A nanobody against a Halomonas prophage regulatory protein

The target is the prophage CP4-57 regulatory protein from Halomonas, or possibly one domain of it.

Target sequence: MSIDDNEFDEDVVFLTTRDVIAKTGLASTTLQRRRENDPTFPKPVVLSRVGNQNRCIRWVKSEIEEWMRAQMKRREDAFGNVVEGGE

Starting nanobody: QVQLVESGGGLVQAGGSLRLSCAASGFTDDSRIVAWYRQAPGKEREWVAAIRIRFGSTKYADSVKGRFTISRDNAKNTVYLQMNSLKPEDTAVYYCYVHADRDYWGQGTQVTVSA

Folding the sequences together gives this model.
Amino acid sequence: MSIDDNEFDEDVVFLTTRDVIAKTGLASTTLQRRRENDPTFPKPVVLSRVGNQNRCIRWVKSEIEEWMRAQMKRREDAFGNVVEGGE
Amino acid sequence: QVQLVESGGGLVQAGGSLRLSCAASGFTDDSRIVAWYRQAPGKEREWVAAIRIRFGSTKYADSVKGRFTISRDNAKNTVYLQMNSLKPEDTAVYYCYVHADRDYWGQGTQVTVSA
Repeated sequence: MSIDDNEFDEDVVFLTTRDVIAKTGLASTTLQRRRENDPTFPKPVVLSRVGNQNRCIRWVKSEIEEWMRAQMKRREDAFGNVVEGGE
Repeated sequence: QVQLVESGGGLVQAGGSLRLSCAASGFTDDSRIVAWYRQAPGKEREWVAAIRIRFGSTKYADSVKGRFTISRDNAKNTVYLQMNSLKPEDTAVYYCYVHADRDYWGQGTQVTVSA
């Protein structure tokens, strides 16, 4: 039945940072903040380096989409169920 | 229905190793992210490592890169944090966190690294 070595390897699509901005609607500064400070936001793939600097980074499309779907699942919680305590 | 149970904490000398476990049950799909956070006395809780359950991809805070490894065993619904080359500054309560339809937190397990 399986026609591949790894189901995820055949479905891997890379996005540029510009593609991620367009796809998610995040501002560039917000994307950078989430990249660095949000463990739930996908990590980019480094395709090449020069010295200590990452020269070419990409993002895995399926990971970005999973993150976006998680935001969709949580939107009801953001609007409807948070009860702030009096503190 | 959702239950998170951490284990594996304890006292260890600097340079030593510990392996933390987070057994997570009650989730209906694999589209969740599991992370370890830690909180030292008087400090804010900070993330340490995370893994995407579906894809297996991992993410680490700079302070632990190369020393800590997060992994998963989906058959056991368990995520592990292997902590090597421990330093006194790693002393904290370590919490399992699951990012899913909402935030889920474990009770915490104490890790103490003596000089």

The site consists of a target loop, Asp38 to Lys43, and neighboring helices that present the acidic Glu63 and Glu66 and the basic Lys73 and Arg74. Residues are numbered sequentially along each chain, not by an antibody scheme, and the nanobody's binding loops are called CDR1, CDR2 and CDR3.

All structures here are predicted, and every verdict on binding is computed from them rather than measured. Each candidate adds mutations to the template, the best nanobody so far, and is compared with it.

1. Q: In the binder's CDR3, His99 rests against the target's Thr40 and Arg74 and hydrogen-bonds to Arg74. What does H99Y do? A: It is predicted to bind better and becomes the template. Tyr99 keeps the packing but hydrogen-bonds to the target's Gln71 instead. The longer aromatic side chain probably fills the same space while bringing its hydroxyl to a new partner.

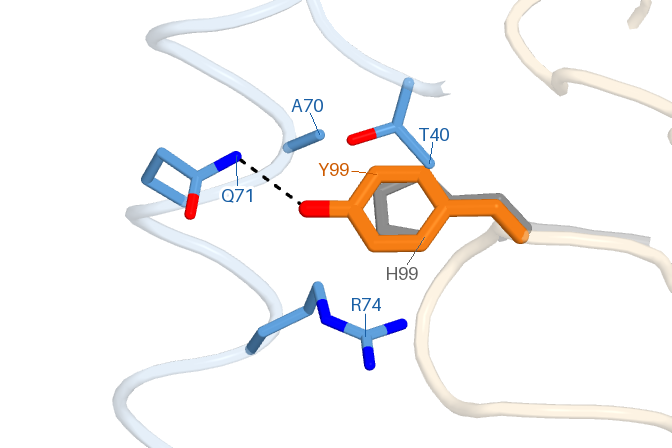
H99Y, with the old side chain in gray, the new one in orange, and target residues Thr40, Ala70, Gln71 and Arg74 in blue. Only one of the repeated predictions is pictured each time, with dashes for its possible hydrogen bonds; the text goes by what most predictions agree on, which may be fewer bonds.

2. Q: The binder's Ser57 hydrogen-bonds to the target's Glu63, while Tyr99 meets the target's Thr40, Gln71 and Arg74. How does S57R+Y99S fare? A: It comes out far behind in the prediction, and the nanobody cannot be placed reliably on the target. Losing the ring at 99 may leave a gap, and arginine may be too long at 57 despite the nearby acid. Either could be responsible.

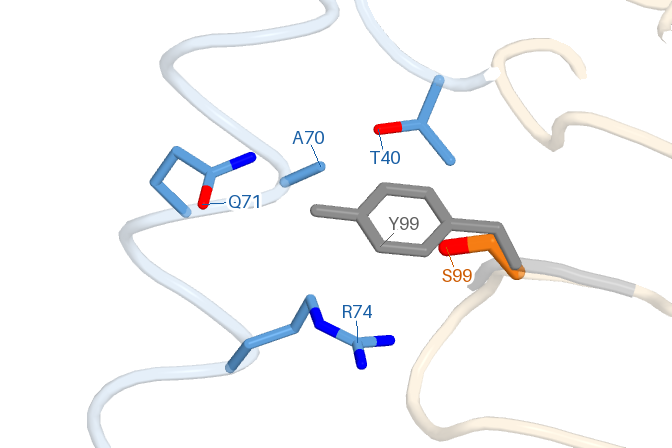
Y99S, overlaid on the template's pose, with target residues Thr40, Ala70, Gln71 and Arg74.

3. Q: Ser31 in CDR1 lies against the target's Glu66. What happens with S31A? A: This candidate scores far below the template, with no dependable binding geometry. Alanine lacks only serine's hydroxyl, which suggests that a small polar group matters beside this carboxylate.

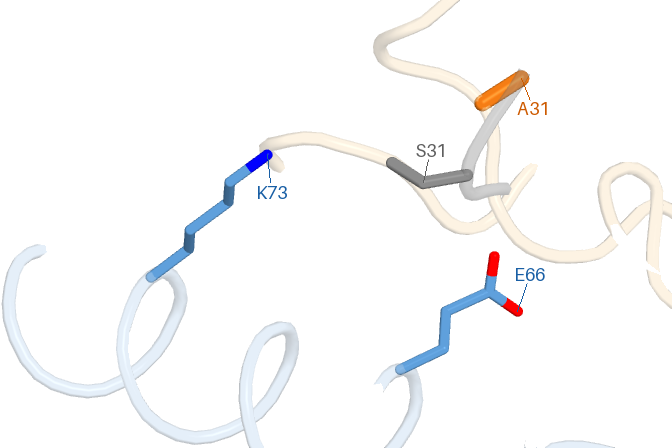
S31A, overlaid on the template's pose, with target residues Glu66 and Lys73.

4. Q: The binder holds the target's Arg74 through a backbone hydrogen bond from Arg102 and a salt bridge from Asp103. What follows from R102E+D103W? A: The pair is predicted to be severely damaging, and no clear complex emerges. Tryptophan cannot form the salt bridge, and a glutamate next door apparently does not compensate, though neither mutation is tested alone.

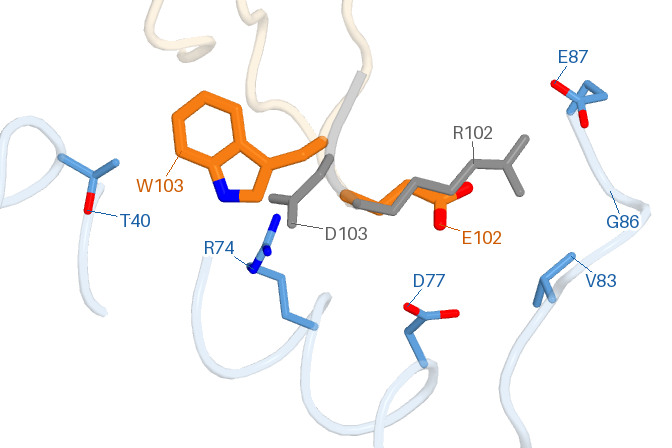
R102E+D103W, overlaid on the template's pose, with target residues including Thr40, Arg74 and Asp77.

5. Q: Y99S+R102N replaces the binder's tyrosine beside the target's Thr40, Gln71 and Arg74, along with the arginine whose backbone bonds to Arg74. What is the result? A: It is predicted to bind far worse, and its placement is uncertain. Asparagine could in principle keep a backbone bond, so the missing ring is the likelier cause, although that is unproven.

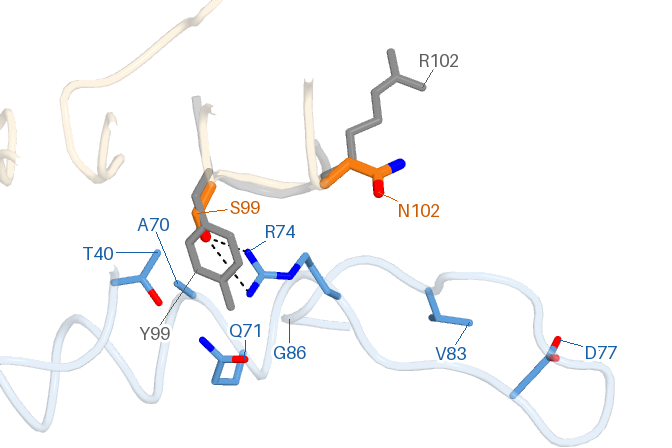
Y99S+R102N, with target residues including Thr40, Gln71, Arg74 and Asp77.

6. Q: In CDR1, Asp30 only grazes the target's Glu66, while Ser31 sits against it. How does D30E+S31K compare? A: It is computed to be strongly unfavorable, leaving the binding mode unresolved. Lysine complements Glu66 in charge but may not fit where serine does. The longer acid at 30 could also contribute.

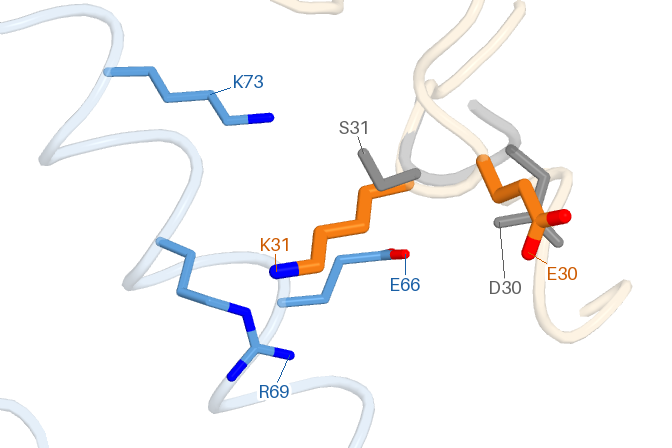
D30E+S31K, overlaid on the template's pose, with target residues Glu66, Arg69 and Lys73.

7. Q: What if Y99R alone replaces the binder's ring that contacts the target's Thr40, Gln71 and Arg74? A: The candidate falls far behind in the prediction and finds no trustworthy position on the target. Arginine would put a flexible, positive side chain beside the positive Arg74, where a histidine or tyrosine ring seems to fit better.

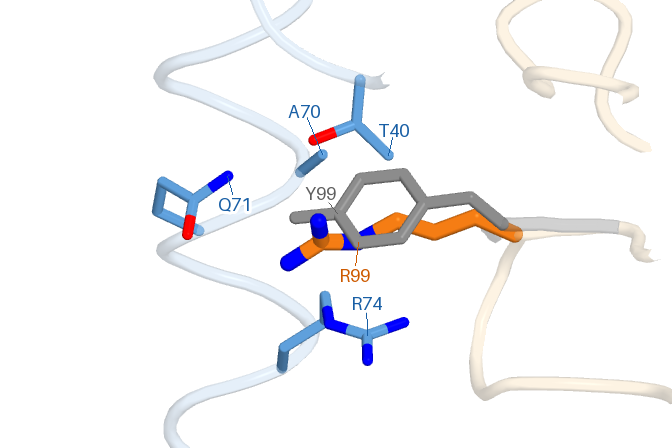
Y99R, overlaid on the template's pose, with target residues Thr40, Ala70, Gln71 and Arg74.

8. Q: The backbone of the binder's Ala100 hydrogen-bonds to the target's Arg74. What does A100S change? A: It is predicted to be tolerated, scoring about level with the template, and is not carried forward. Ser100 makes the same bond, as might be expected of a contact that does not use the side chain.

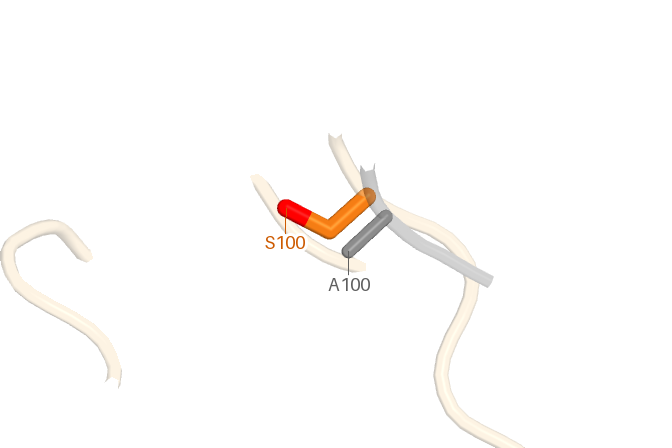
A100S, with no target residue near enough to be drawn.

9. Q: Arg52 in CDR2 hydrogen-bonds to the target's Thr40 backbone, lies against its Glu63 and forms a salt bridge with its Glu66, which the binder's Ser31 also touches. How does S31G+R52H do? A: It scores far below the template, and its contacts cannot be assigned reliably. Histidine is shorter than arginine and mostly neutral, and glycine has no hydroxyl, so both mutations may loosen the hold on Glu66.

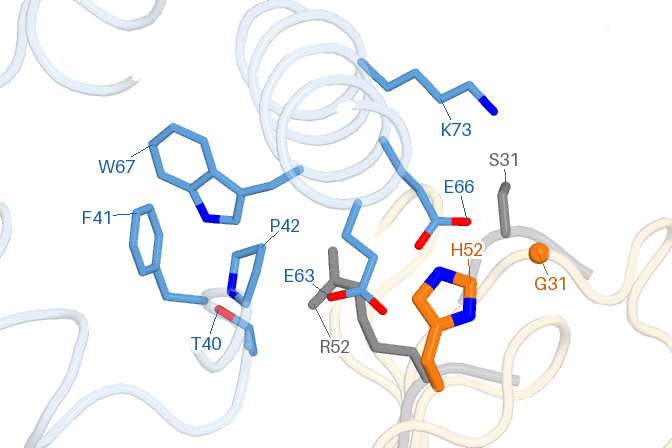
S31G+R52H, overlaid on the template's pose, with target residues including Thr40, Glu63 and Glu66.

10. Q: The binder's Ala35 has no consistent contact with the target. What comes of A35V? A: It is predicted to be advantageous and joins H99Y in the template. Val35 now reaches the target's Pro39. Its extra methyl groups probably fill a small space beside the nonpolar proline ring.

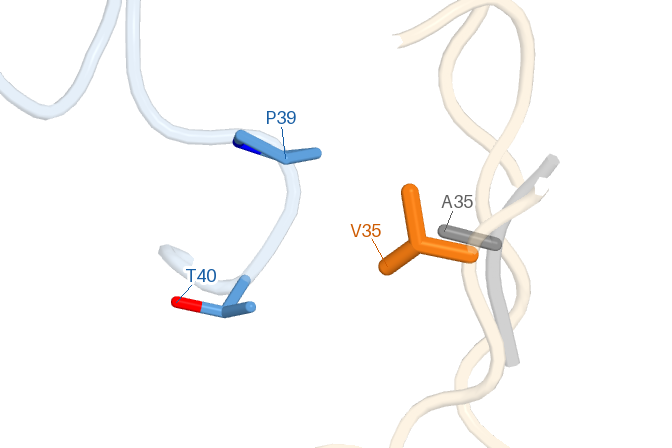
A35V, with target residues Pro39 and Thr40.

11. Q: The binder's Arg52 links the target's Thr40 backbone with its Glu63 and Glu66. What is the effect of R52Y? A: The mutation is computed to be highly unfavorable, and no convincing bound arrangement appears. This single change shows that the prediction depends on position 52, probably because a rigid, neutral ring cannot reproduce arginine's charge pairing and hydrogen bonding.

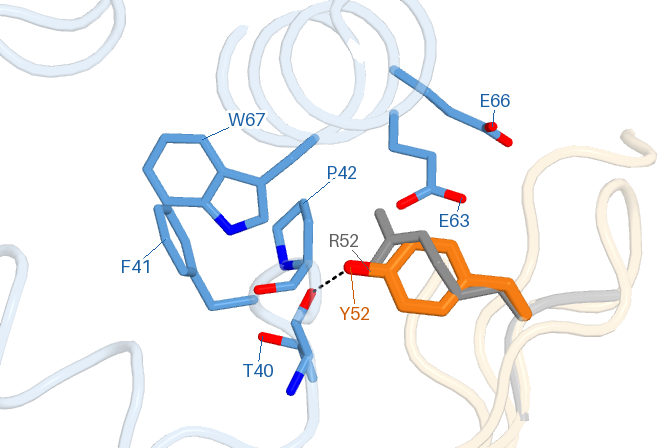
R52Y, with target residues including Thr40, Pro42, Glu63 and Glu66.

12. Q: Thr58 in CDR2 makes a backbone hydrogen bond to the target's Lys43. Where does T58V land? A: It comes out about even in the prediction, so the template keeps threonine. Val58 only brushes Lys43, suggesting that this hydrogen bond contributes little.

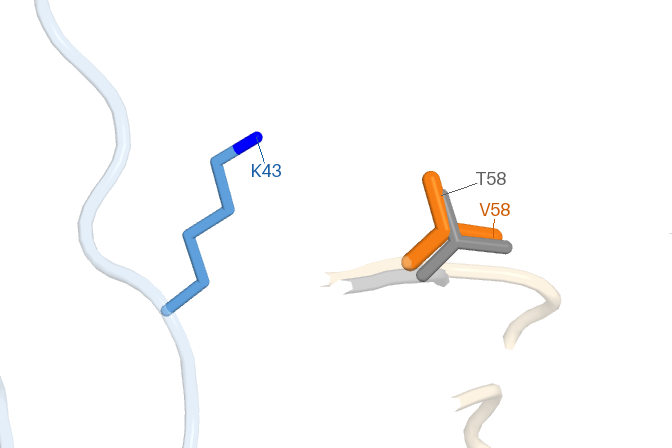
T58V, with target residue Lys43.

13. Q: R52A+T58K alters the binder's arginine at the target's Thr40, Glu63 and Glu66, and its threonine at the target's Lys43. What happens? A: The candidate is predicted to bind far worse. Ala52 makes no lasting contact, while Lys58 keeps the backbone bond to Lys43. Elsewhere in the binder, Ser57 loses its bond to Glu63 and Tyr99 gains contact with the target's Ala70. Given R52Y, losing the arginine is the likely main cause.

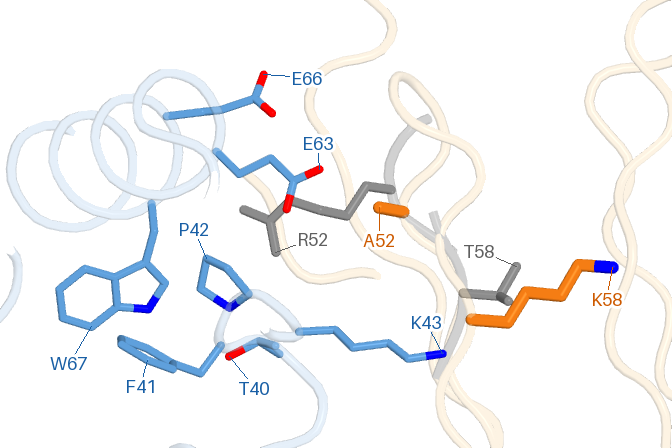
R52A+T58K, with target residues including Thr40, Lys43, Glu63 and Glu66.

14. Q: The binder's Phe55 covers the target's Ser62, Glu63 and Glu66, and its Tyr97 lightly touches the target's Thr40 and Arg74. How does F55L+Y97G fare? A: It scores far below the template. Leu55 retains the glutamates but misses Ser62, Gly97 has no regular contact, and the binder's Arg102 loses its backbone bond to Arg74. Leucine covers less of the helix, and glycine may leave CDR3 less supported, but the effects cannot be separated.

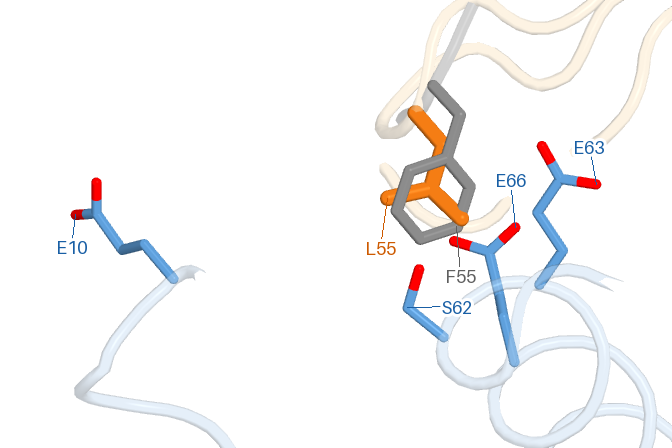
F55L, with target residues Glu10, Ser62, Glu63 and Glu66.

15. Q: In CDR1, Arg32 has no persistent target contact, and Ile33 leans on the target's Thr40. What does R32Y+I33V do? A: It comes out ahead in the prediction, and both mutations enter the template. Tyr32 also lacks a stable contact, and Val33 only skims the target's Pro39 and Thr40. The binder's Ser31 trades a hydrogen bond to the target's Lys73 for one to Glu66. The mutated residues' contacts do not explain the gain, though CDR1 may settle differently.

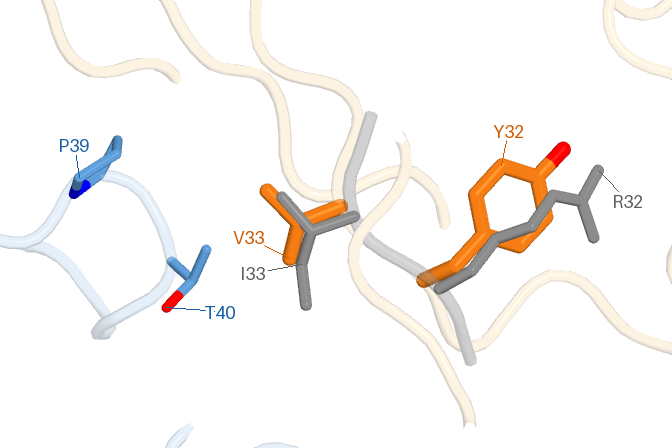
R32Y+I33V, with target residues Pro39 and Thr40.

16. Q: The binder's Val35 sits against the target's Pro39. What about V35Y? A: It is predicted to be very damaging, and the nanobody's orientation becomes uncertain. With valine ahead of both alanine and tyrosine, the space seems to admit a small branched side chain but not a large ring.

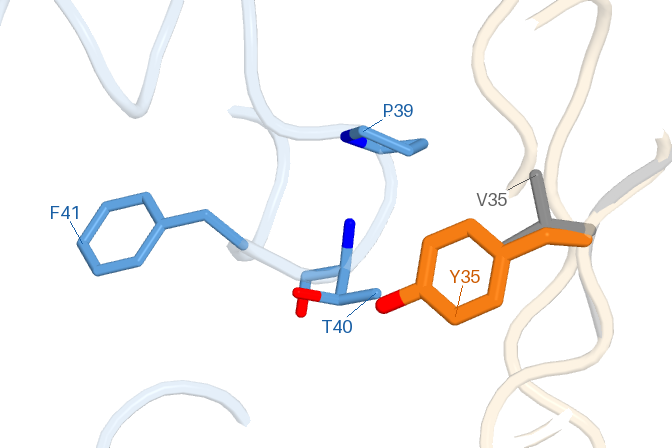
V35Y, overlaid on the template's pose, with target residues Pro39, Thr40 and Phe41.

17. Q: The binder's Phe55 spans the target's Ser62, Glu63 and Glu66, while its Arg102 touches the target's Asp77 and makes a backbone bond to Arg74. How does F55I+R102K compare? A: It is predicted to bind worse and is not kept. Lys102 preserves the arginine's contacts, but Ile55 touches only Glu63. Reduced coverage of the helix is the likelier explanation, although the mutations are not tested apart.

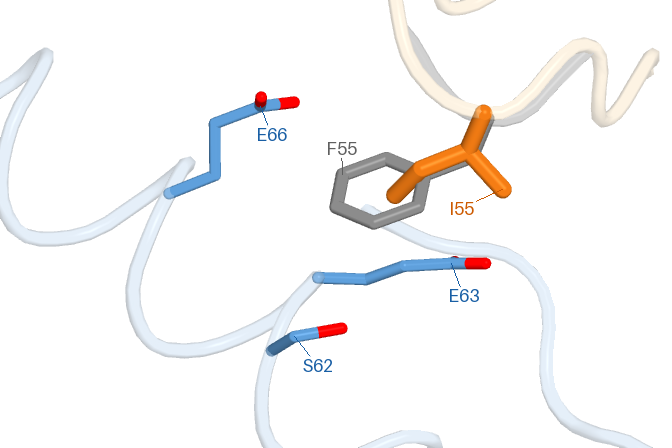
F55I, with target residues Ser62, Glu63 and Glu66.

The best design overall is candidate 15, which carries R32Y+I33V+A35V+H99Y. It is predicted to bind far better than the starting nanobody, and its interface is modelled with confidence.

Final nanobody: QVQLVESGGGLVQAGGSLRLSCAASGFTDDSYVVVWYRQAPGKEREWVAAIRIRFGSTKYADSVKGRFTISRDNAKNTVYLQMNSLKPEDTAVYYCYVYADRDYWGQGTQVTVSA

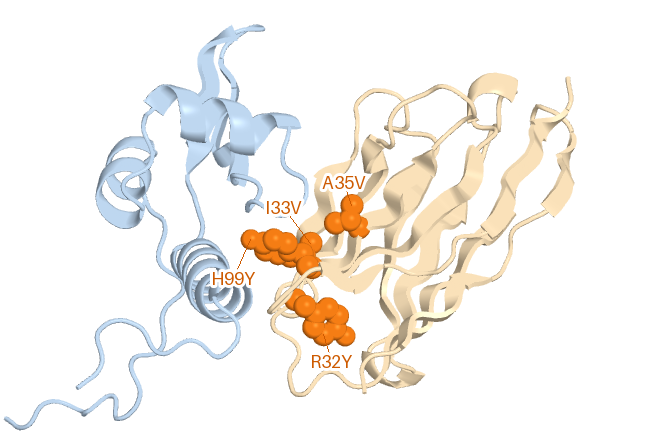
The final complex, with the target in pale blue, the binder in pale orange, and side chains that differ from the start as orange spheres.

Against the target's Glu63 and Glu66, the predictions favor a binder with arginine at 52 and a small, polar serine at 31. Phenylalanine also seems preferred at 55, though that evidence comes from paired mutations. The binder's Arg54 and Ser57 add a salt bridge and a hydrogen bond to this acidic patch.

Around the target's Pro39, they favor nonpolar packing from the binder's Val35, Trp47 and Ala50, with its Lys59 bonding to the nearby target backbone. At the target's Arg74, they favor a ring at binder position 99, with tyrosine, which reaches the target's Gln71, the best of those tried. The binder's acidic Asp103 and Asp29 pair with the target's Arg74 and Lys73, respectively.

Binder positions 58 and 100, which contact the target through their backbones, tolerate the modest changes tried. The predictions argue against replacing Arg52, removing the hydroxyl at 31, putting a large ring at 35 or giving up the ring at 99, and less certainly against losing Phe55, Tyr97 or Asp103.